# Designing a minibinder against a DUF982 protein

The target is a DUF982 domain-containing protein from Rhizobiaceae.

Target sequence: MRIRIGRAKPLEIDGPYAALNVMAHRWPDVRGDRYDKAKRLCMAALGRRVAACSIKDDFIEACIEADILEDPH

Starting binder: SNLTTDERIDIILKPILKAAHHMTQHLSKEEQRKIIKSFQKIVDELGKLAQSPKMKTVVDFHKELLDYLLEVASE

The two are predicted to dock like this:
């Protein structure tokens, strides 16, 4: 999946460490409940407590909350 | 120099997340605990040096991650 933050080039997110990296370093100032949930699930996926494929929808919800999702469809 | 203190902190933090990913996939829990504790010491020192609210948030993110991963490796 791809995200765009401001006018920067779209970023491709293919797993929990890529998700955590962008959430830590490049995320806009919109960090609400969906961001918090996605962070917890991405950390759990990195720690192998949940399957990495299972967190995609929650990460997408955080991106919608922050208005950074590249046109998925 | 050409880099601010916050820019230097950011450079140090990036490989920590990548190493955390690698260790959860390949290393024993004992090895993970040792590495996580070393990373926690580094991140704690970086938190003392962080100058902007943005960099303090980035450092706190990594502290939270390392605390979580240590808990998982200790169970």
């Amino acid at each position: 999946m791809r995200i765009r933050i401001g006018r920067a080039k779209p970023l491709e997110i293919d797993g929990p460490y890529a998700a955590l990296n962008v959430m830590a370093h490049r995320w806009p100032d919109v960090r609400g409940d969906r961001y918090d949930k996605a962070k917890r699930l991405c950390m759990a996926a990195l720690g192998r407590r949940v399957a990495a494929c299972s967190i995609k929808d929650d990460f997408i919800e955080a991106c919608i909350e922050a208005d950074i999702l590249e046109d998925p469809h | 120099s050409n880099l601010t203190t916050d820019e230097r902190i950011d450079i140090i933090l990036k490989p920590i997340l990548k190493a955390a990913h690698h260790m959860t996939q390949h290393l024993s829990k004992e090895e993970q605990r040792k590495i996580i504790k070393s990373f926690q010491k580094i991140v704690d020192e970086l938190g003392k040096l962080a100058q902007s609210p943005k960099m303090k948030t980035v450092v706190d993110f990594h502290k939270e991650l390392l605390d979580y991963l240590l808990e998982v490796a200790s169970e």

All structures and outcomes below are computed by a structural model, so they are plausible predictions that no measurement has checked.

## Helix 3 and an outlying loop

The first round makes the mutation Phe61Met in the starting binder, our initial template (the best design so far). Phe61, on helix 3, nestles among the target's Leu20, Met23, Ala24, Lys39 and Met43. Phe61Met likely disfavors complex formation by a wide margin, so phenylalanine stays.

Methionine reaches the same target residues except Leu20, and the binder's Thr24 stops packing against target Leu46. A flexible chain probably fills this largely hydrophobic pocket less well than a broad, rigid ring.

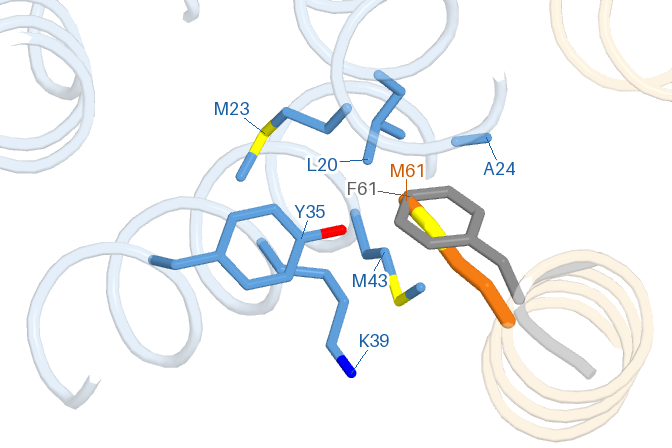
Phe61Met, with the old side chain in gray, the new one in orange, and target residues Leu20, Met23, Ala24, Tyr35, Lys39 and Met43 in blue. These views use one predicted model apiece and draw its polar contacts as dashes; the text counts only contacts that most of the models share.

Next, consider Leu27Asp, at a binder loop position with no lasting target contact. It tends to improve predicted binding and becomes the new template.

Aspartate makes no stable contact either, and the binder's Thr24 again loses its packing against target Leu46, so contacts do not explain the gain. A charged residue may simply suit this loop better than a greasy one.

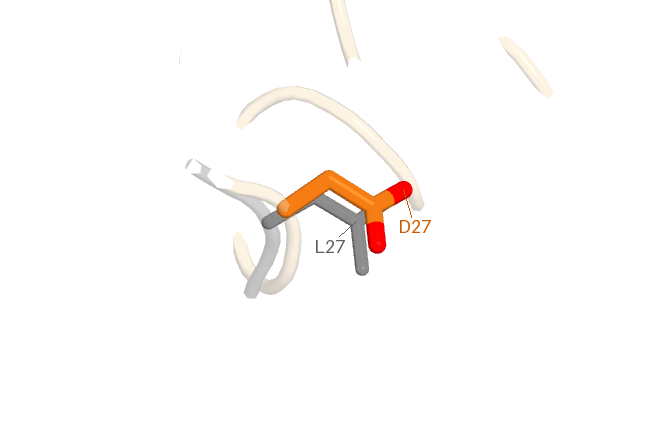
Leu27Asp, with no target residue near enough to draw.

Lys54Arg changes a helix 3 residue that only grazes the target's His25. Computationally, this binder binds comparably to the template, which keeps its lysine. Arginine forms a hydrogen bond to the backbone of His25, but the cost of pinning down a long, well-hydrated side chain may cancel the benefit.

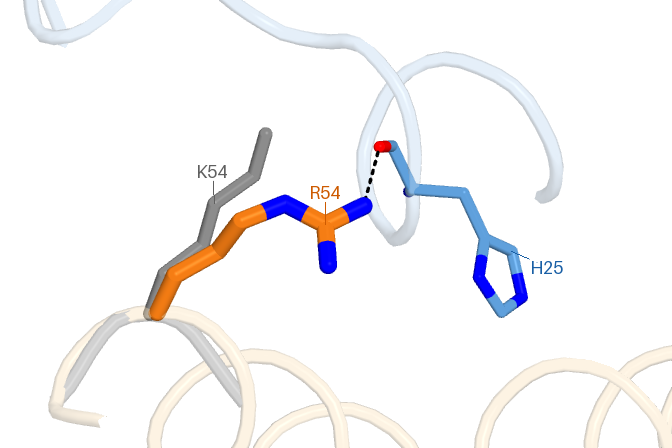
Lys54Arg beside the target's His25.

Glu64Tyr replaces a helix 3 glutamate that forms a salt bridge with the target's Lys39 and leans on its Met43. The change seems to hurt badly in the model and is dropped.

The variant cannot be placed reliably on the target, so its contacts are unknown. Removing the charge that pairs with Lys39 while adding a bulky ring is a plausible cause.

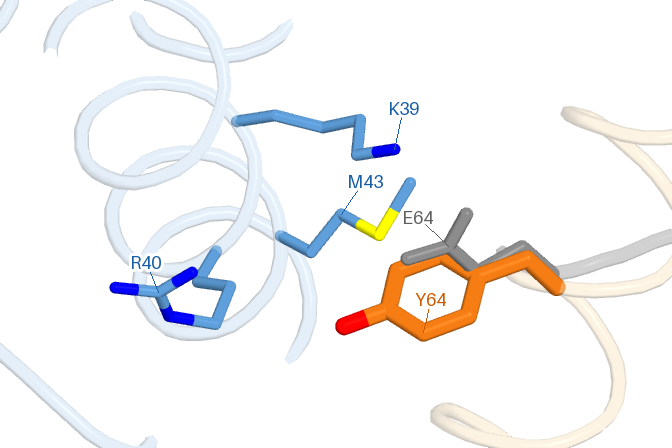
Glu64Tyr laid onto the earlier design's pose, with target residues Lys39, Arg40 and Met43.

One helical turn along, Tyr68Phe removes the hydroxyl from a binder ring that rests against target Met43 and Ala44. This likely leaves complex formation unaffected, and the template is unchanged. Phenylalanine keeps the same partners, suggesting that the ring does the work here.

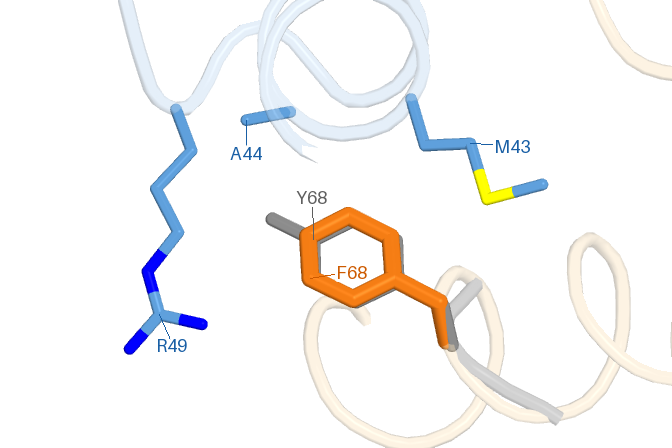
Tyr68Phe with the target's Met43, Ala44 and Arg49.

Now consider Leu65Tyr, where the helix 3 leucine sits against the target's Met43 and Leu46. It tends to worsen predicted binding sharply, so leucine stays.

No trustworthy arrangement of the complex emerges. Tyrosine is longer than leucine and has a polar tip, and it probably fits poorly against these nonpolar side chains.

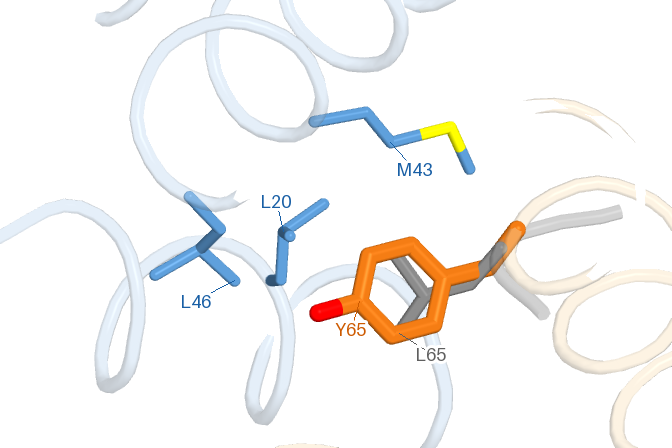
Leu65Tyr with the target's Leu20, Met43 and Leu46.

## The target's arginine loop and the binder's helix 2

Gln25Ser shortens a residue on binder helix 1 that brushes Arg48 in a target loop. Computationally, the variant binds less favorably than the template and is set aside.

Serine does form a hydrogen bond to Arg48, so the contacts offer no clear explanation. One possibility is that serine supports the helix less well than glutamine does.

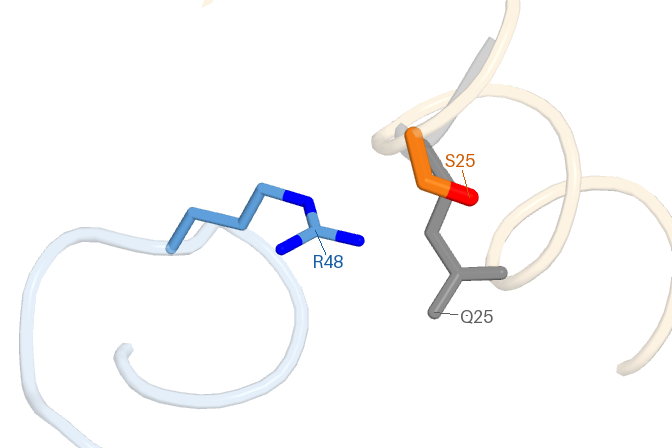
Gln25Ser beside the target's Arg48.

The next round pairs Ile35Lys with Leu46Ala, both on the binder's helix 2, where neither original residue keeps in contact with the target. Together they seem to help in the model, and both join Asp27 in the template.

The new residues also lack stable target contacts, but binder Thr24 regains its packing against the target's own Leu46. Removing hydrophobic bulk may let the helices settle differently, though neither mutation can be credited alone.

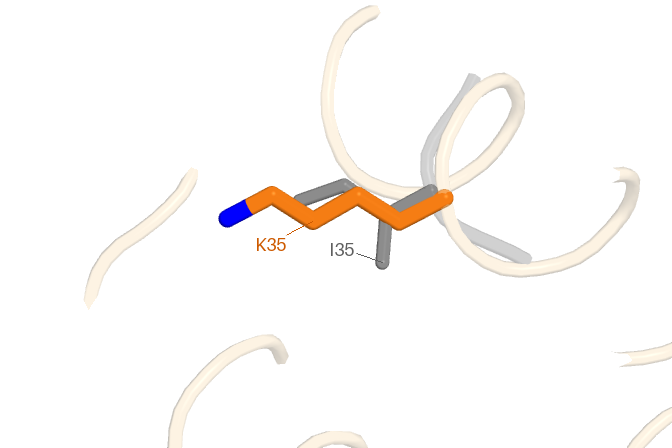
Ile35Lys, with no target residue within drawing range.

Glu75Trp alters the binder's C-terminal residue, which forms a salt bridge with target Arg49. It likely disfavors complex formation, and glutamate is retained. Tryptophan lies against Arg49, as aromatic rings often do with arginine, but at a presumably mobile chain end this appears to be worth less than an opposite charge.

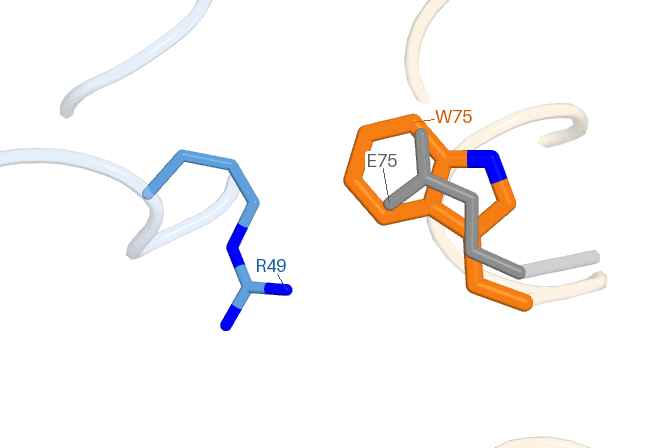
Glu75Trp beside the target's Arg49.

## Along helices 1 and 3

Consider His21Phe on helix 1, where the binder's histidine lies against target Tyr17 and Leu46. It tends to leave predicted binding alone and is not adopted. Phenylalanine touches the same residues, which suggests that a flat ring matters more here than histidine's polar nitrogens.

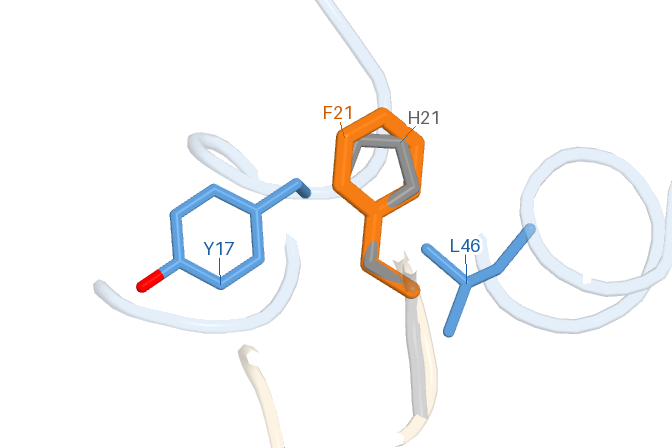
His21Phe with the target's Tyr17 and Leu46.

Asp10Leu, earlier on helix 1, replaces a residue that hydrogen bonds to the target's His25. Computationally, the variant binds about as well as the template, which stays as it is.

Leucine hardly reaches His25, and the binder's Lys14 and His62 stop packing against that residue too. These particular contacts apparently contribute little, or leucine's preference for helices offsets their loss.

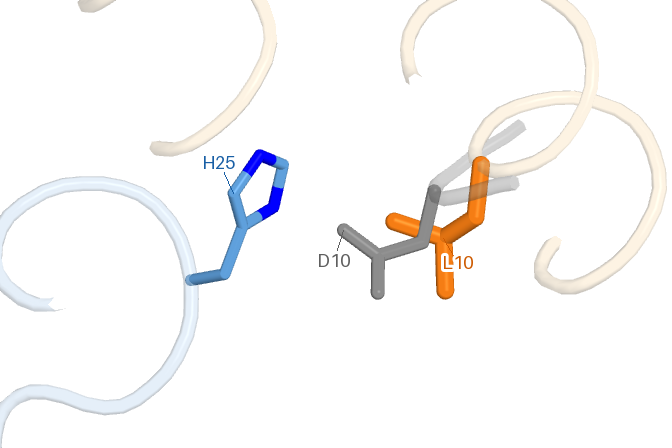
Asp10Leu beside the target's His25.

Glu64Gln and Leu65Ala arrive together on helix 3. In the template, Glu64 packs against target Lys39 and Met43 and pairs with the lysine's charge, while Leu65 touches target Met43 and Leu46. The combination seems to hurt predicted binding severely, and neither mutation is kept.

Glutamine offers Lys39 a hydrogen bond in place of the salt bridge, and alanine reaches only Met43. Binder Leu69 now meets target Leu46, but binder Thr24 loses its packing there, and binder Leu17 parts from target Asn21. Lost charge, lost hydrophobic bulk or both could be responsible.

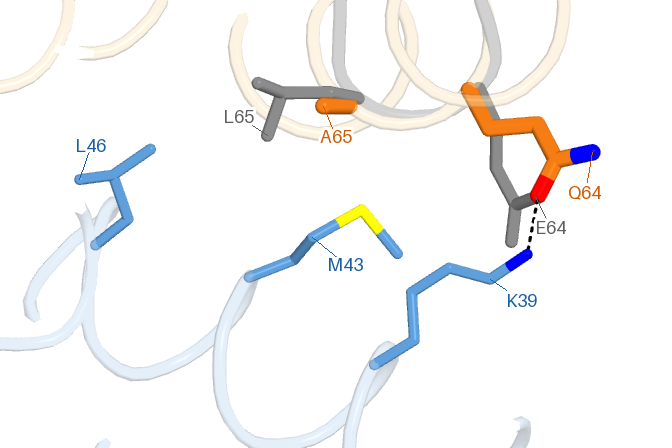
Glu64Gln and Leu65Ala with the target's Lys39, Met43 and Leu46.

Thr57Gln lengthens a helix 3 residue that only skims target Arg31. It likely makes no real difference to complex formation, so threonine remains. Glutamine both hydrogen bonds to Arg31 and rests against it, but water may serve that arginine just as well.

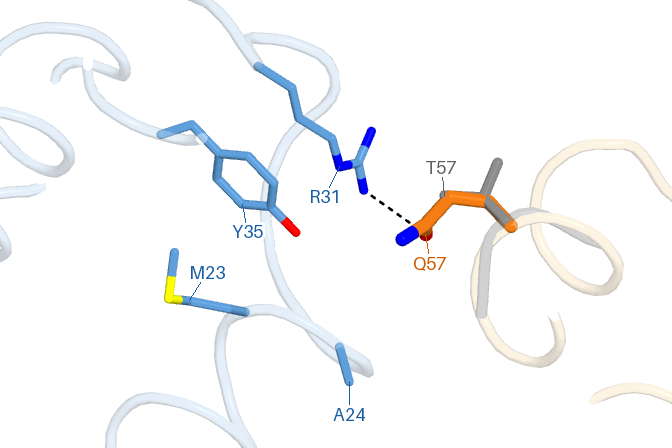
Thr57Gln with the target's Met23, Ala24, Arg31 and Tyr35.

Consider Pro15Asn, which replaces a proline within helix 1 that has no persistent target contact. It tends to improve predicted binding and is carried into the template.

Asparagine does not engage the target either. Elsewhere, binder Val58 gains packing against target His25 and binder His62 gains a hydrogen bond to it, while binder Glu64 loses its packing against target Lys39 but keeps the salt bridge. Proline lacks the backbone NH that helical hydrogen bonding needs, so replacing it may regularize helix 1 and subtly reseat helix 3.

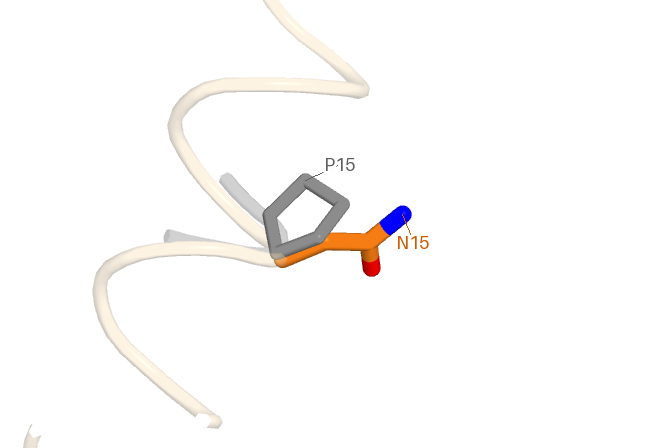
Pro15Asn, with no target residue close enough to show.

His21Val returns to the binder ring that lies against target Tyr17 and Leu46. Computationally, this variant binds far less favorably than the template, and histidine stays.

Valine still touches both residues, and binder Leu69 picks up target Leu46, so the list of partners does not account for the drop. Since phenylalanine is tolerated here, the likely problem is shape: valine is small, lacks a flat face and branches close to the backbone, which helices tend to dislike.

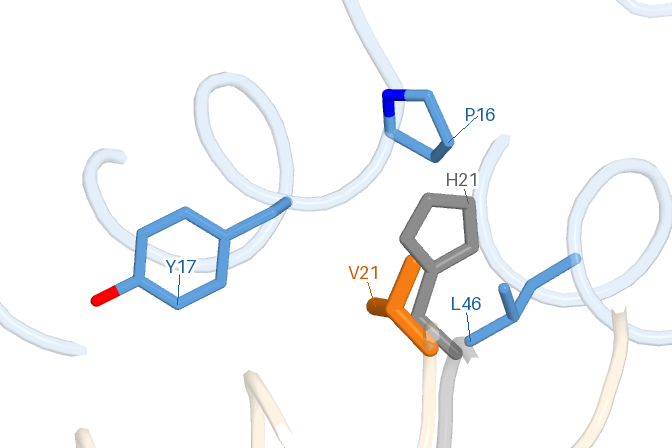
His21Val with the target's Pro16, Tyr17 and Leu46.

## Around the target's His25

Lys54Phe puts a ring on helix 3 where lysine makes only glancing contact with target His25. The change seems to do essentially nothing in the model and is not kept. Phenylalanine does settle against His25, but as with arginine earlier, closer contact brings no advantage, suggesting that this position is peripheral.

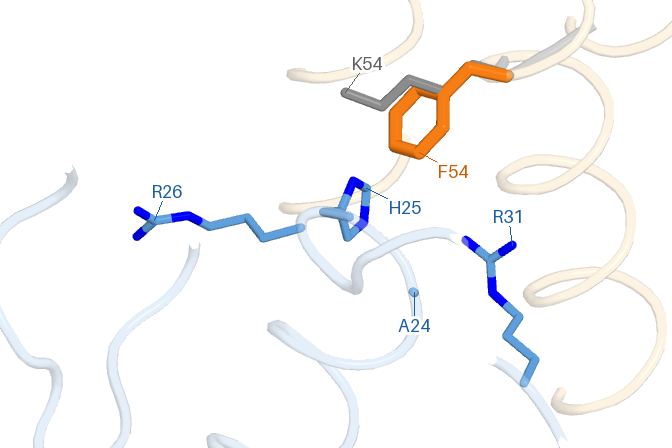
Lys54Phe with the target's Ala24, His25, Arg26 and Arg31.

Val58Thr swaps a methyl group for a hydroxyl on a helix 3 residue that rests against target His25. It likely leaves complex formation much as it is, and the template keeps valine.

Threonine preserves the packing and adds a hydrogen bond to the backbone of target Ala24. That bond may only repay the cost of stripping water from the hydroxyl.

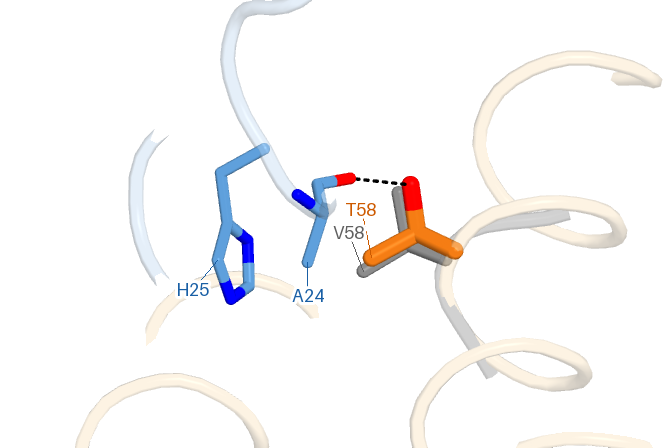
Val58Thr with the target's Ala24 and His25.

Consider His62Trp, which enlarges a helix 3 residue that both packs against and hydrogen bonds to target His25. It tends to worsen predicted binding greatly, so histidine is retained.

Tryptophan keeps a hydrogen bond but loses the packing. Because that packing also disappears with Asp10Leu at no evident cost, the likelier culprit is a double ring too large for the space.

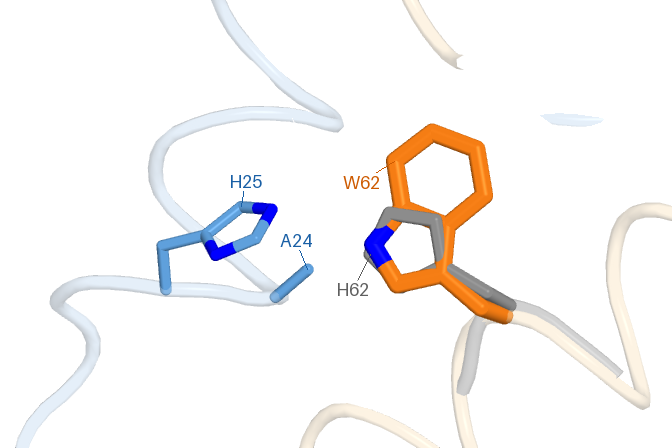
His62Trp with the target's Ala24 and His25.

## The whole interface

The best design overall carries Leu27Asp, Ile35Lys, Leu46Ala and Pro15Asn. It is predicted to bind far better than the starting binder, and its interface is modelled with confidence.

Final binder: SNLTTDERIDIILKNILKAAHHMTQHDSKEEQRKKIKSFQKIVDEAGKLAQSPKMKTVVDFHKELLDYLLEVASE

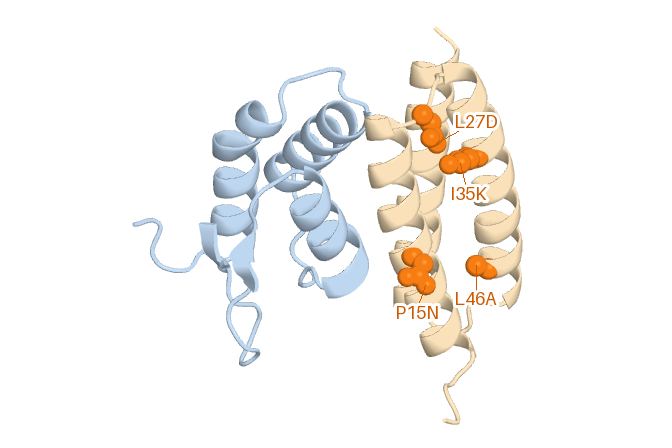
The final complex, with the target in pale blue, the binder in pale orange and the side chains that differ from the start as orange spheres.

The predictions favor a binder that closely fits the hydrophobic surface formed by the target's Leu20, Met23, Ala24, Met43 and Leu46. On binder helix 3, that means phenylalanine at 61 and leucine at 65, with either tyrosine or phenylalanine at 68. On helix 1, it means a flat ring at 21, histidine or phenylalanine, against target Tyr17 and Leu46.

Around this core, they favor binder glutamates at 64 and 75, facing target Lys39 and Arg49, along with histidine at 62 and glutamine over serine at 25. Binder positions 10, 54, 57 and 58 tolerate the substitutions tried, and extra hydrogen bonds there bring no predicted gain.

The changes to avoid are giving up the rings at binder positions 21 and 61, forcing larger aromatics into 62, 64 or 65, and removing the charges that form the salt bridges. Every predicted improvement comes from positions with no stable target contact. With the interface residues in place, the predictions therefore favor attention to the scaffold that holds them: no proline in the middle of helix 1, and less hydrophobic bulk in the neighboring loop and helix 2.